Side-chain replacements in a minibinder against a DUF3168 domain-containing protein

How do you hold on to a protein surface that is largely polar? Its hydroxyls, amides and charged groups are already well served by water, and a binder has to make up for whatever water it displaces. That was the problem posed by our site, a patch of helices and loops on a DUF3168 domain-containing protein.

The target sequence was: MAKTSKQIQGDVYRLLKNSTLSSMISGDVYRGDGKTSNRPRDSRKEDAVVIFTSGLSGDIQTGVVTVNIYVPDVDPYDNGVFVEDGQRAEEIERLANDWVNSLTADKSCYKFRLQQTIYTEAEPDINQHFIVVKLHYEFFGSDDAPLNIK

The starting minibinder, 91 residues long, was: SEYEPYMATLEIKKNDYKEFAEMLKGILPDEIIEKIEKFFERQYEKAKKGSDESADKIKTLLYLMFRIISLSKRGGSAESFVKELKELLKQ

Folding the sequences together gives this model.
Amino acid sequence: MAKTSKQIQGDVYRLLKNSTLSSMISGDVYRGDGKTSNRPRDSRKEDAVVIFTSGLSGDIQTGVVTVNIYVPDVDPYDNGVFVEDGQRAEEIERLANDWVNSLTADKSCYKFRLQQTIYTEAEPDINQHFIVVKLHYEFFGSDDAPLNIK
Amino acid sequence: SEYEPYMATLEIKKNDYKEFAEMLKGILPDEIIEKIEKFFERQYEKAKKGSDESADKIKTLLYLMFRIISLSKRGGSAESFVKELKELLKQ
Repeated sequence: MAKTSKQIQGDVYRLLKNSTLSSMISGDVYRGDGKTSNRPRDSRKEDAVVIFTSGLSGDIQTGVVTVNIYVPDVDPYDNGVFVEDGQRAEEIERLANDWVNSLTADKSCYKFRLQQTIYTEAEPDINQHFIVVKLHYEFFGSDDAPLNIK
Repeated sequence: SEYEPYMATLEIKKNDYKEFAEMLKGILPDEIIEKIEKFFERQYEKAKKGSDESADKIKTLLYLMFRIISLSKRGGSAESFVKELKELLKQ
């Protein structure tokens, strides 16, 4: 039996939560639907939000899970003007790329790769930016197969 | 079961701790590294018993250790993170 969107989202959530990447950000890993999430609205921590974006059924299930990693803007002159923390965003983009590469080495019922180049997007309403990871998945097992968490 | 995923997460954090602690040798004084080890061991035992507070302290510790390592490798100043680390270790 095929996995549902919530099951696939949950699997990626657990992979990220159990990754070294989660140790390298100041905040936590949350689930979201693209408009809302369990991330606290007032968080100024570097939080990750896992979003099920799309999926196709078939003998092999394929689709996209998006991971958004938030980085608070900085006020470098202490004058109330907030700008992207470019150094940190660049570092988190690299850390995220390393995480996706680590997923390709794991033996599991999933095959992961980047759908798109990792990039940074502004969230001006909260003076933050977020790194966008579009994770393409292929799932080869049944919904009874355990997630192989190392 | 919910216990098994929680414990798997703690094992990952323990492995990250060991790697980061080794990388901190030569960056921080041995005295500070010893305080980090005692703090981690104390919080890890409490987290194994289900303490959310201790799990959060471990996360904060790992983050600070990583930022210090990363900034030291880039020739940047890690002074503010070292200050935060010393405050955490008082707990």

Every structure and binding effect here was computed, and none was measured. The binder met the target with helices 1 and 3. Each variant was made from, and compared with, the best design up to that point, which I will call the baseline.

1. We begin in helix 3 with R67A, which was predicted to reduce affinity sharply. The binder's Arg67 had packed against target Arg88, although both carry positive charge. With alanine there, the binder could not be placed reliably. Arginines can stack their flat ends together, so the packing may have been worth more than the repulsion cost.

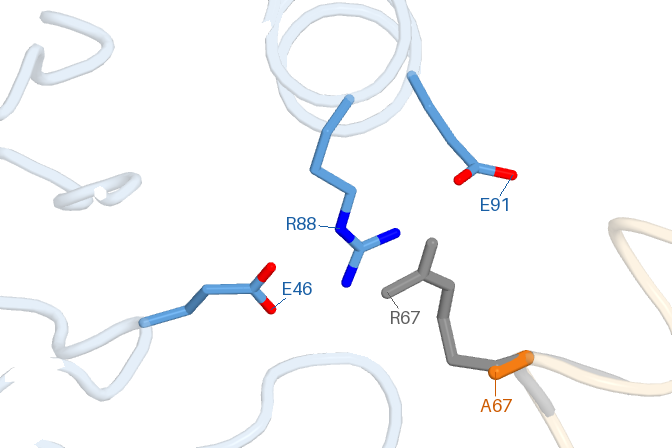
R67A laid onto the baseline pose near target Glu46, Arg88 and Glu91, with the old side chain gray, the new one orange and target residues blue. Only one of the repeated predictions is pictured each time, with dashes for its possible hydrogen bonds; the text goes by what most predictions agree on, which may be fewer bonds.

2. Judged against the baseline, the Y63I variant's predicted hold was far looser. Tyr63, in binder helix 3, had rested on the target's loop residues Ile25 and Ser26, and the variant gave no dependable pose. Presumably a shorter, branched side chain could not cover that loop as the ring had.

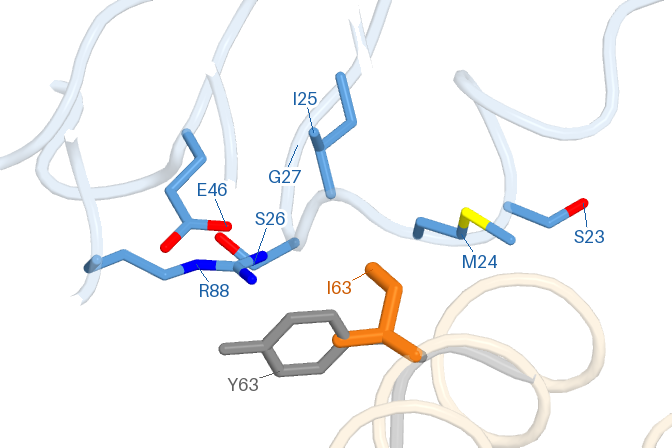
Y63I superimposed on the baseline pose, with target Ile25, Ser26 and their neighbors.

3. I12S, in helix 1, was a predicted gain for binding. Serine lay against target Asn18 just as isoleucine had, while the binder's neighboring Lys13 gained a hydrogen bond to the backbone of target Lys17. A small polar side chain may have let the helix settle more comfortably on this polar stretch. This variant became the baseline.

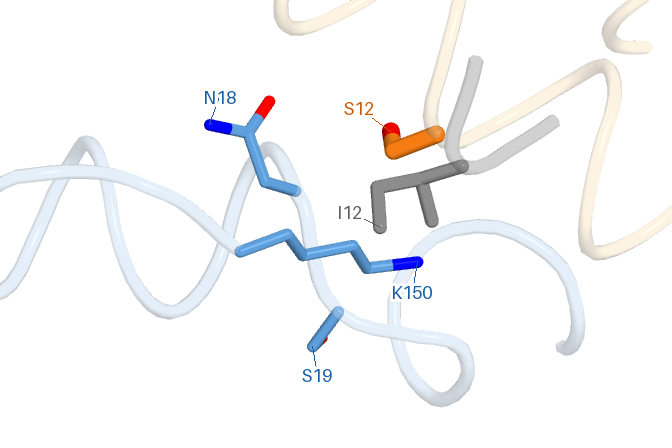
I12S with target Asn18, Ser19 and Lys150.

4. With T60N in helix 3, modelled binding was much weaker than the baseline's. The binder's Thr60 had made no lasting contact with the target, yet asparagine left the pose uncertain. The contacts did not explain this result.

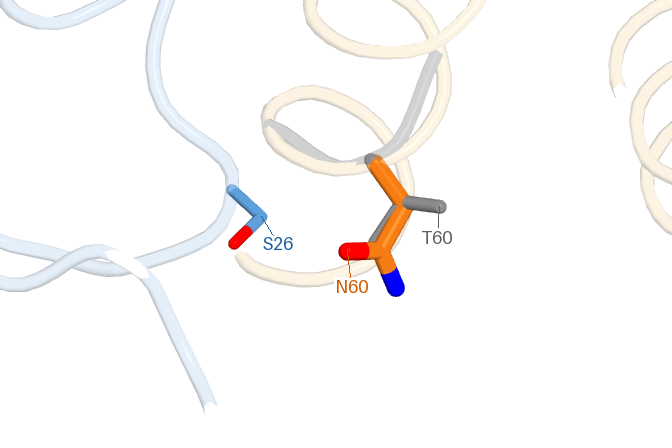
T60N laid onto the baseline pose beside target Ser26.

5. The replacement L62I, also in helix 3, was classed as neutral for predicted affinity. Leucine had packed against target Ser23, which isoleucine only grazed. The binder's Phe20 lost its contact with that serine too, while its Tyr63 picked up target Met24. These changes may have cancelled out, and the baseline kept leucine.

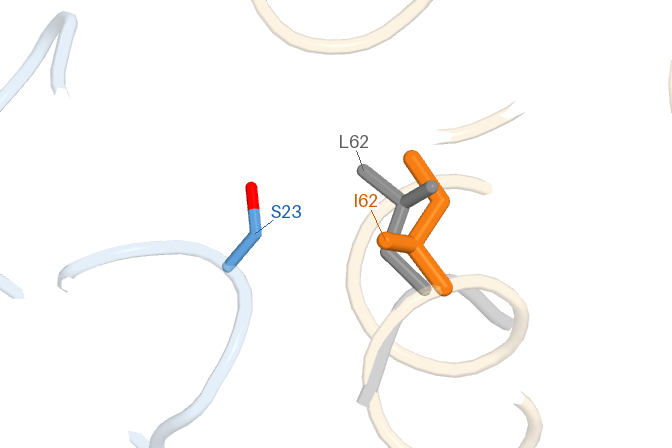
L62I beside target Ser23.

6. Compared with the baseline, S70K had a far looser computed grip. Ser70, in binder helix 3, had hydrogen-bonded to target Glu91. You might expect lysine to pair with that glutamate, but no trustworthy pose emerged. Perhaps it was too long for a spacing that suited a hydroxyl.

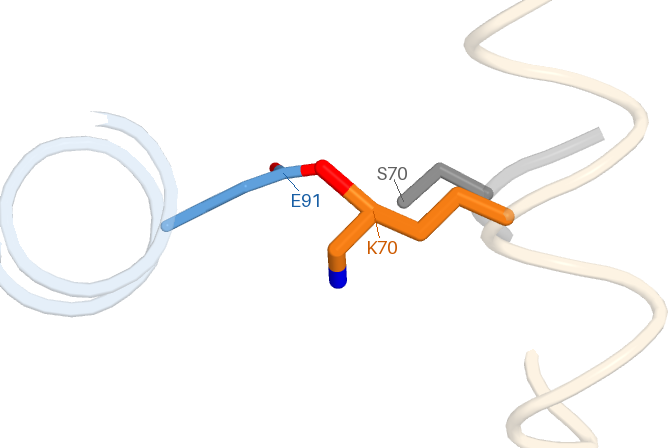
S70K with target Glu91.

7. P5D, early in helix 1, counted as a gain for modelled binding. Proline had had no persistent target contact, and aspartate merely brushed target Arg14, but the backbone of binder Thr9 gained a hydrogen bond to target Asn18. Removing proline may have relaxed the helix, or the negative charge may have been drawn toward the arginine. The replacement was carried forward alongside I12S.

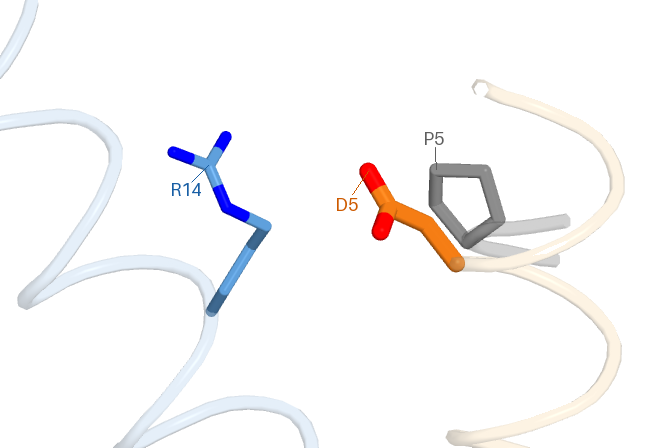
P5D with target Arg14.

8. With T60N placed on this new baseline, predicted binding was weaker. Unlike threonine, asparagine made a glancing contact with target Ser26, but binder Phe20 lost its packing against target Thr20 and Ser23. Having fared poorly on both backgrounds, the replacement probably acted indirectly, perhaps by altering how the helices sat.

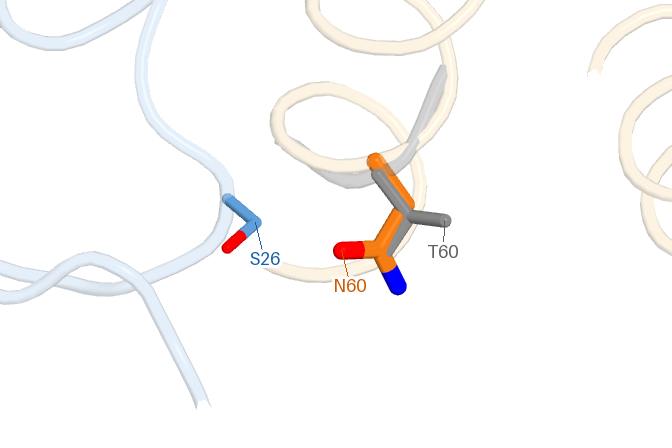
T60N beside target Ser26.

9. D16S, in helix 1, was classified as affinity-reducing in the predictions. Aspartate had both hydrogen-bonded to and packed against target Thr20 and Ser23, whereas serine kept only the bond to Ser23. The binder's Ser12 and Lys13 also lost their bonds to the target backbone from Lys17 to Ser19. The carboxylate, by bridging neighboring hydroxyl-bearing residues, seemed to steady this whole stretch.

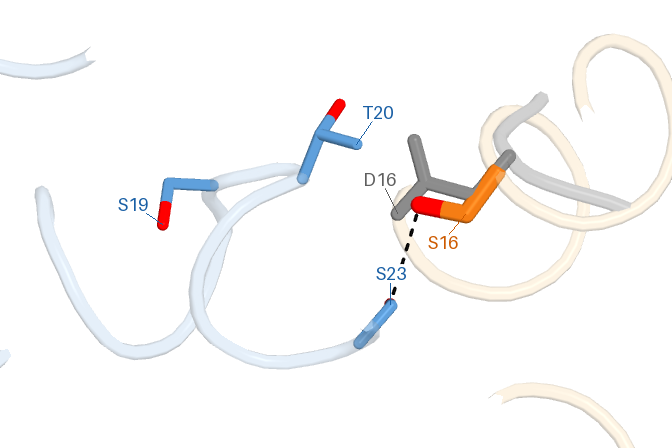
D16S with target Ser19, Thr20 and Ser23.

10. Against the baseline, the L62M variant's modelled hold was far looser. Methionine scarcely reached target Ser23, and the binder shifted. Its Lys13 lost bonds to the backbone of target Lys17 and Ser19, and its Phe20 left target Thr20. Since isoleucine had weakened the same Ser23 contact without penalty, the likelier trouble was methionine's longer, more flexible shape.

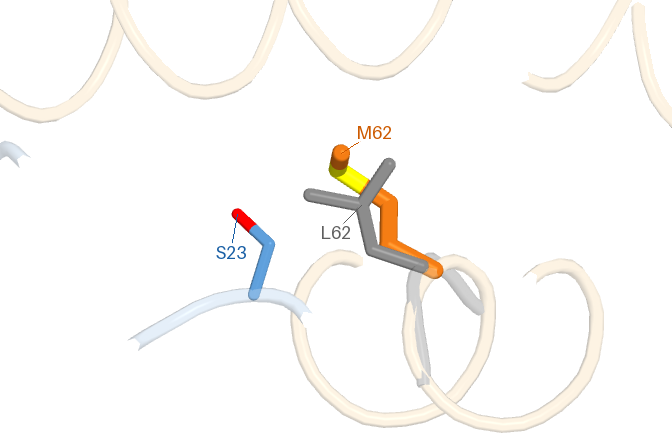
L62M beside target Ser23.

11. F66E, in helix 3, was a large predicted loss for binding. Phenylalanine had lain against target Met24 and Leu95, and glutamate retained only Met24. Binder Arg67 gained a salt bridge to target Glu91, but the binder's Lys13 and Lys59 lost bonds to the backbone of target Ser19 and Ile25, respectively, and its Phe20 came off target Ser23. A negative charge was plausibly costly beside a hydrophobic patch and a target glutamate.

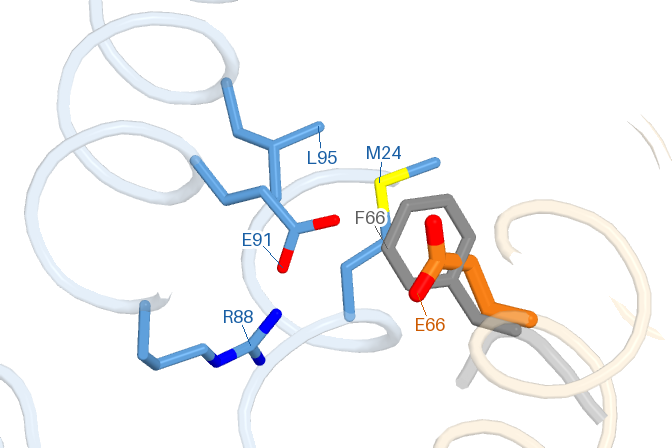
F66E among target Met24, Arg88, Glu91 and Leu95.

12. With T9Y in helix 1, binding was expected to be much weaker than the baseline's. Threonine had hydrogen-bonded to target Asn18 through both side chain and backbone. Tyrosine preserved only the packing against target Lys17. Binder Lys13 also lost its bond to that residue's backbone, and binder Phe20 its contact with target Ser23. A hydroxyl at the far end of a ring apparently could not substitute for one close to the helix.

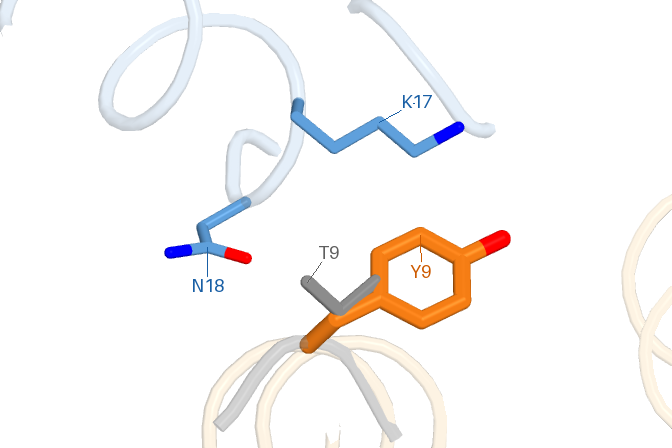
T9Y with target Lys17 and Asn18.

13. S12Y was predicted to be strongly affinity-reducing. In this baseline, binder Ser12 had nestled against target Asn18 and hydrogen-bonded to its backbone. Tyrosine found no stable partner, and the pose moved. Gone too were the bonds from the binder's Thr9 backbone to target Asn18 and from its Lys13 to the target's Ser19 backbone, along with its Arg74 salt bridge to target Glu91. Taken with serine's advantage over isoleucine, this suggested there was little room for bulk.

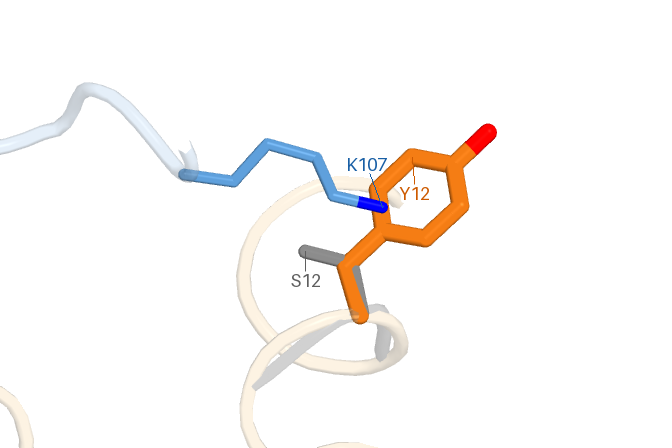
S12Y with the earlier binder laid onto the new pose, showing target Lys107.

14. Relative to the baseline, K59L had a much looser predicted hold. From helix 3, binder Lys59 had hydrogen-bonded to the backbone of target Ser22, Ile25 and Gly27. An ammonium group suits a cluster of backbone carbonyls, whereas leucine's side chain has nothing to donate. That probably explained why no convincing pose was found.

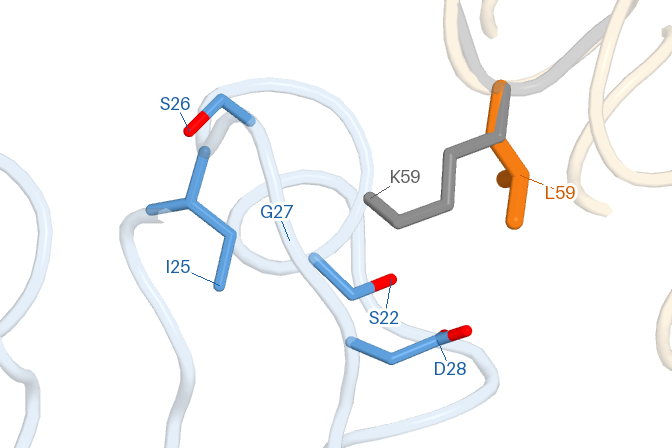
K59L laid onto the baseline pose, with target Ser22 and Ile25 through Asp28.

15. F66S was a gain for computed binding. Serine still packed against target Met24, although the contact with target Leu95 went, as did the bond from the binder's Thr9 backbone to target Asn18. Those contacts did not explain the improvement. They did suggest that the ring was dispensable, and that glutamate's problem had been its charge. This replacement joined the baseline.

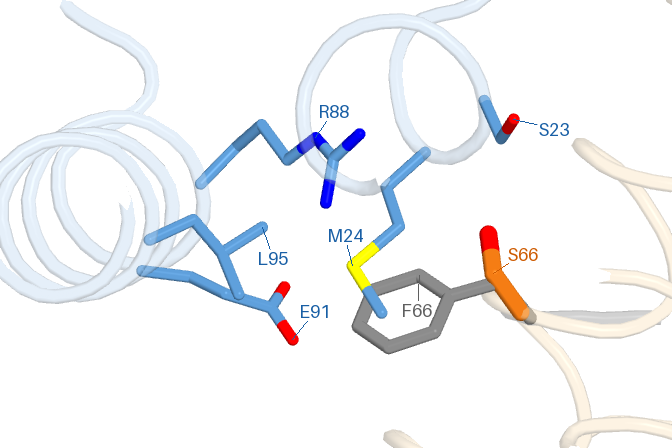
F66S among target Ser23, Met24, Arg88, Glu91 and Leu95.

16. With R74E in helix 3, predicted binding was about the same as the baseline's. Arginine had hydrogen-bonded to target Gln87 and formed a salt bridge with target Glu91. Glutamate kept the Gln87 bond and, though now close to the like charge of Glu91, paired with target Arg94. This part of the target seemed to offer a partner for either charge, and arginine was retained.

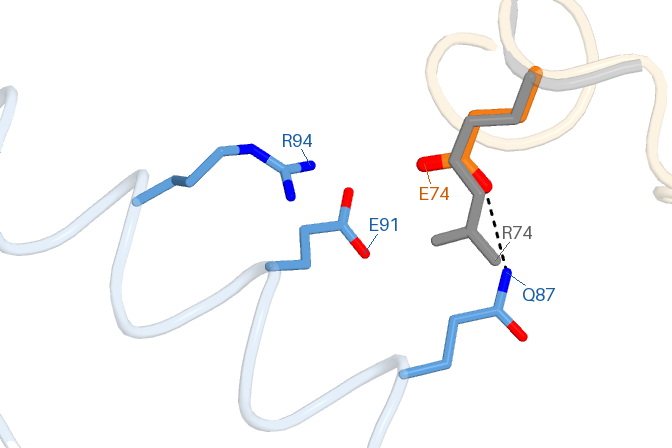
R74E with target Gln87, Glu91 and Arg94.

The best design overall was therefore variant 15, carrying P5D, I12S and F66S. It ranked far above the start in predicted binding, and its interface was modelled with confidence.

Its sequence was: SEYEDYMATLESKKNDYKEFAEMLKGILPDEIIEKIEKFFERQYEKAKKGSDESADKIKTLLYLMSRIISLSKRGGSAESFVKELKELLKQ

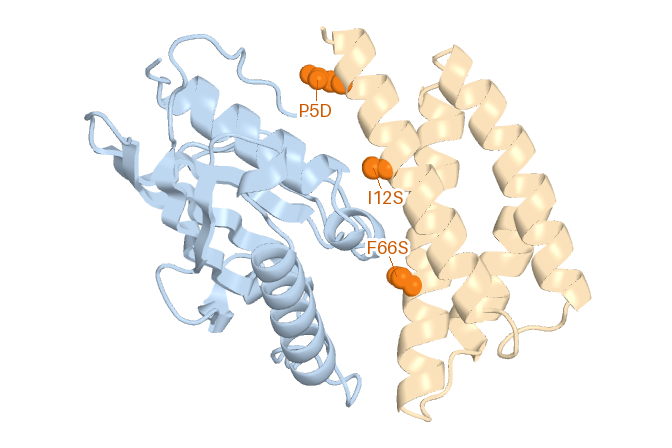
The whole final complex, with the target pale blue, the binder pale orange and the side chains of P5D, I12S and F66S as orange spheres.

So what did this target want from a binder? Along binder helix 1, the predictions favored compact polar side chains facing target Asn18, namely Thr9 and Ser12, with Lys13 reaching the target backbone and Asp16 bridging target Thr20 and Ser23. Binder Phe20 supplied packing, though it was never varied, and aspartate was preferred to proline at position 5.

Along binder helix 3, they favored Lys59 for the target's backbone carbonyls, Tyr63 over its loop, Arg67 against its Arg88, and the short hydroxyl of Ser70 at its Glu91. Binder position 66 did best with small, uncharged serine, position 62 accepted leucine or isoleucine, and position 74 tolerated either charge.

The binder changes that the predictions argued against were tyrosine at 9 or 12, asparagine at 60, methionine at 62, glutamate at 66, lysine at 70, and the shorter side chains tried at 16, 59, 63 and 67. On this polar surface, they generally favored hydrogen-bonding groups of suitable reach over added bulk.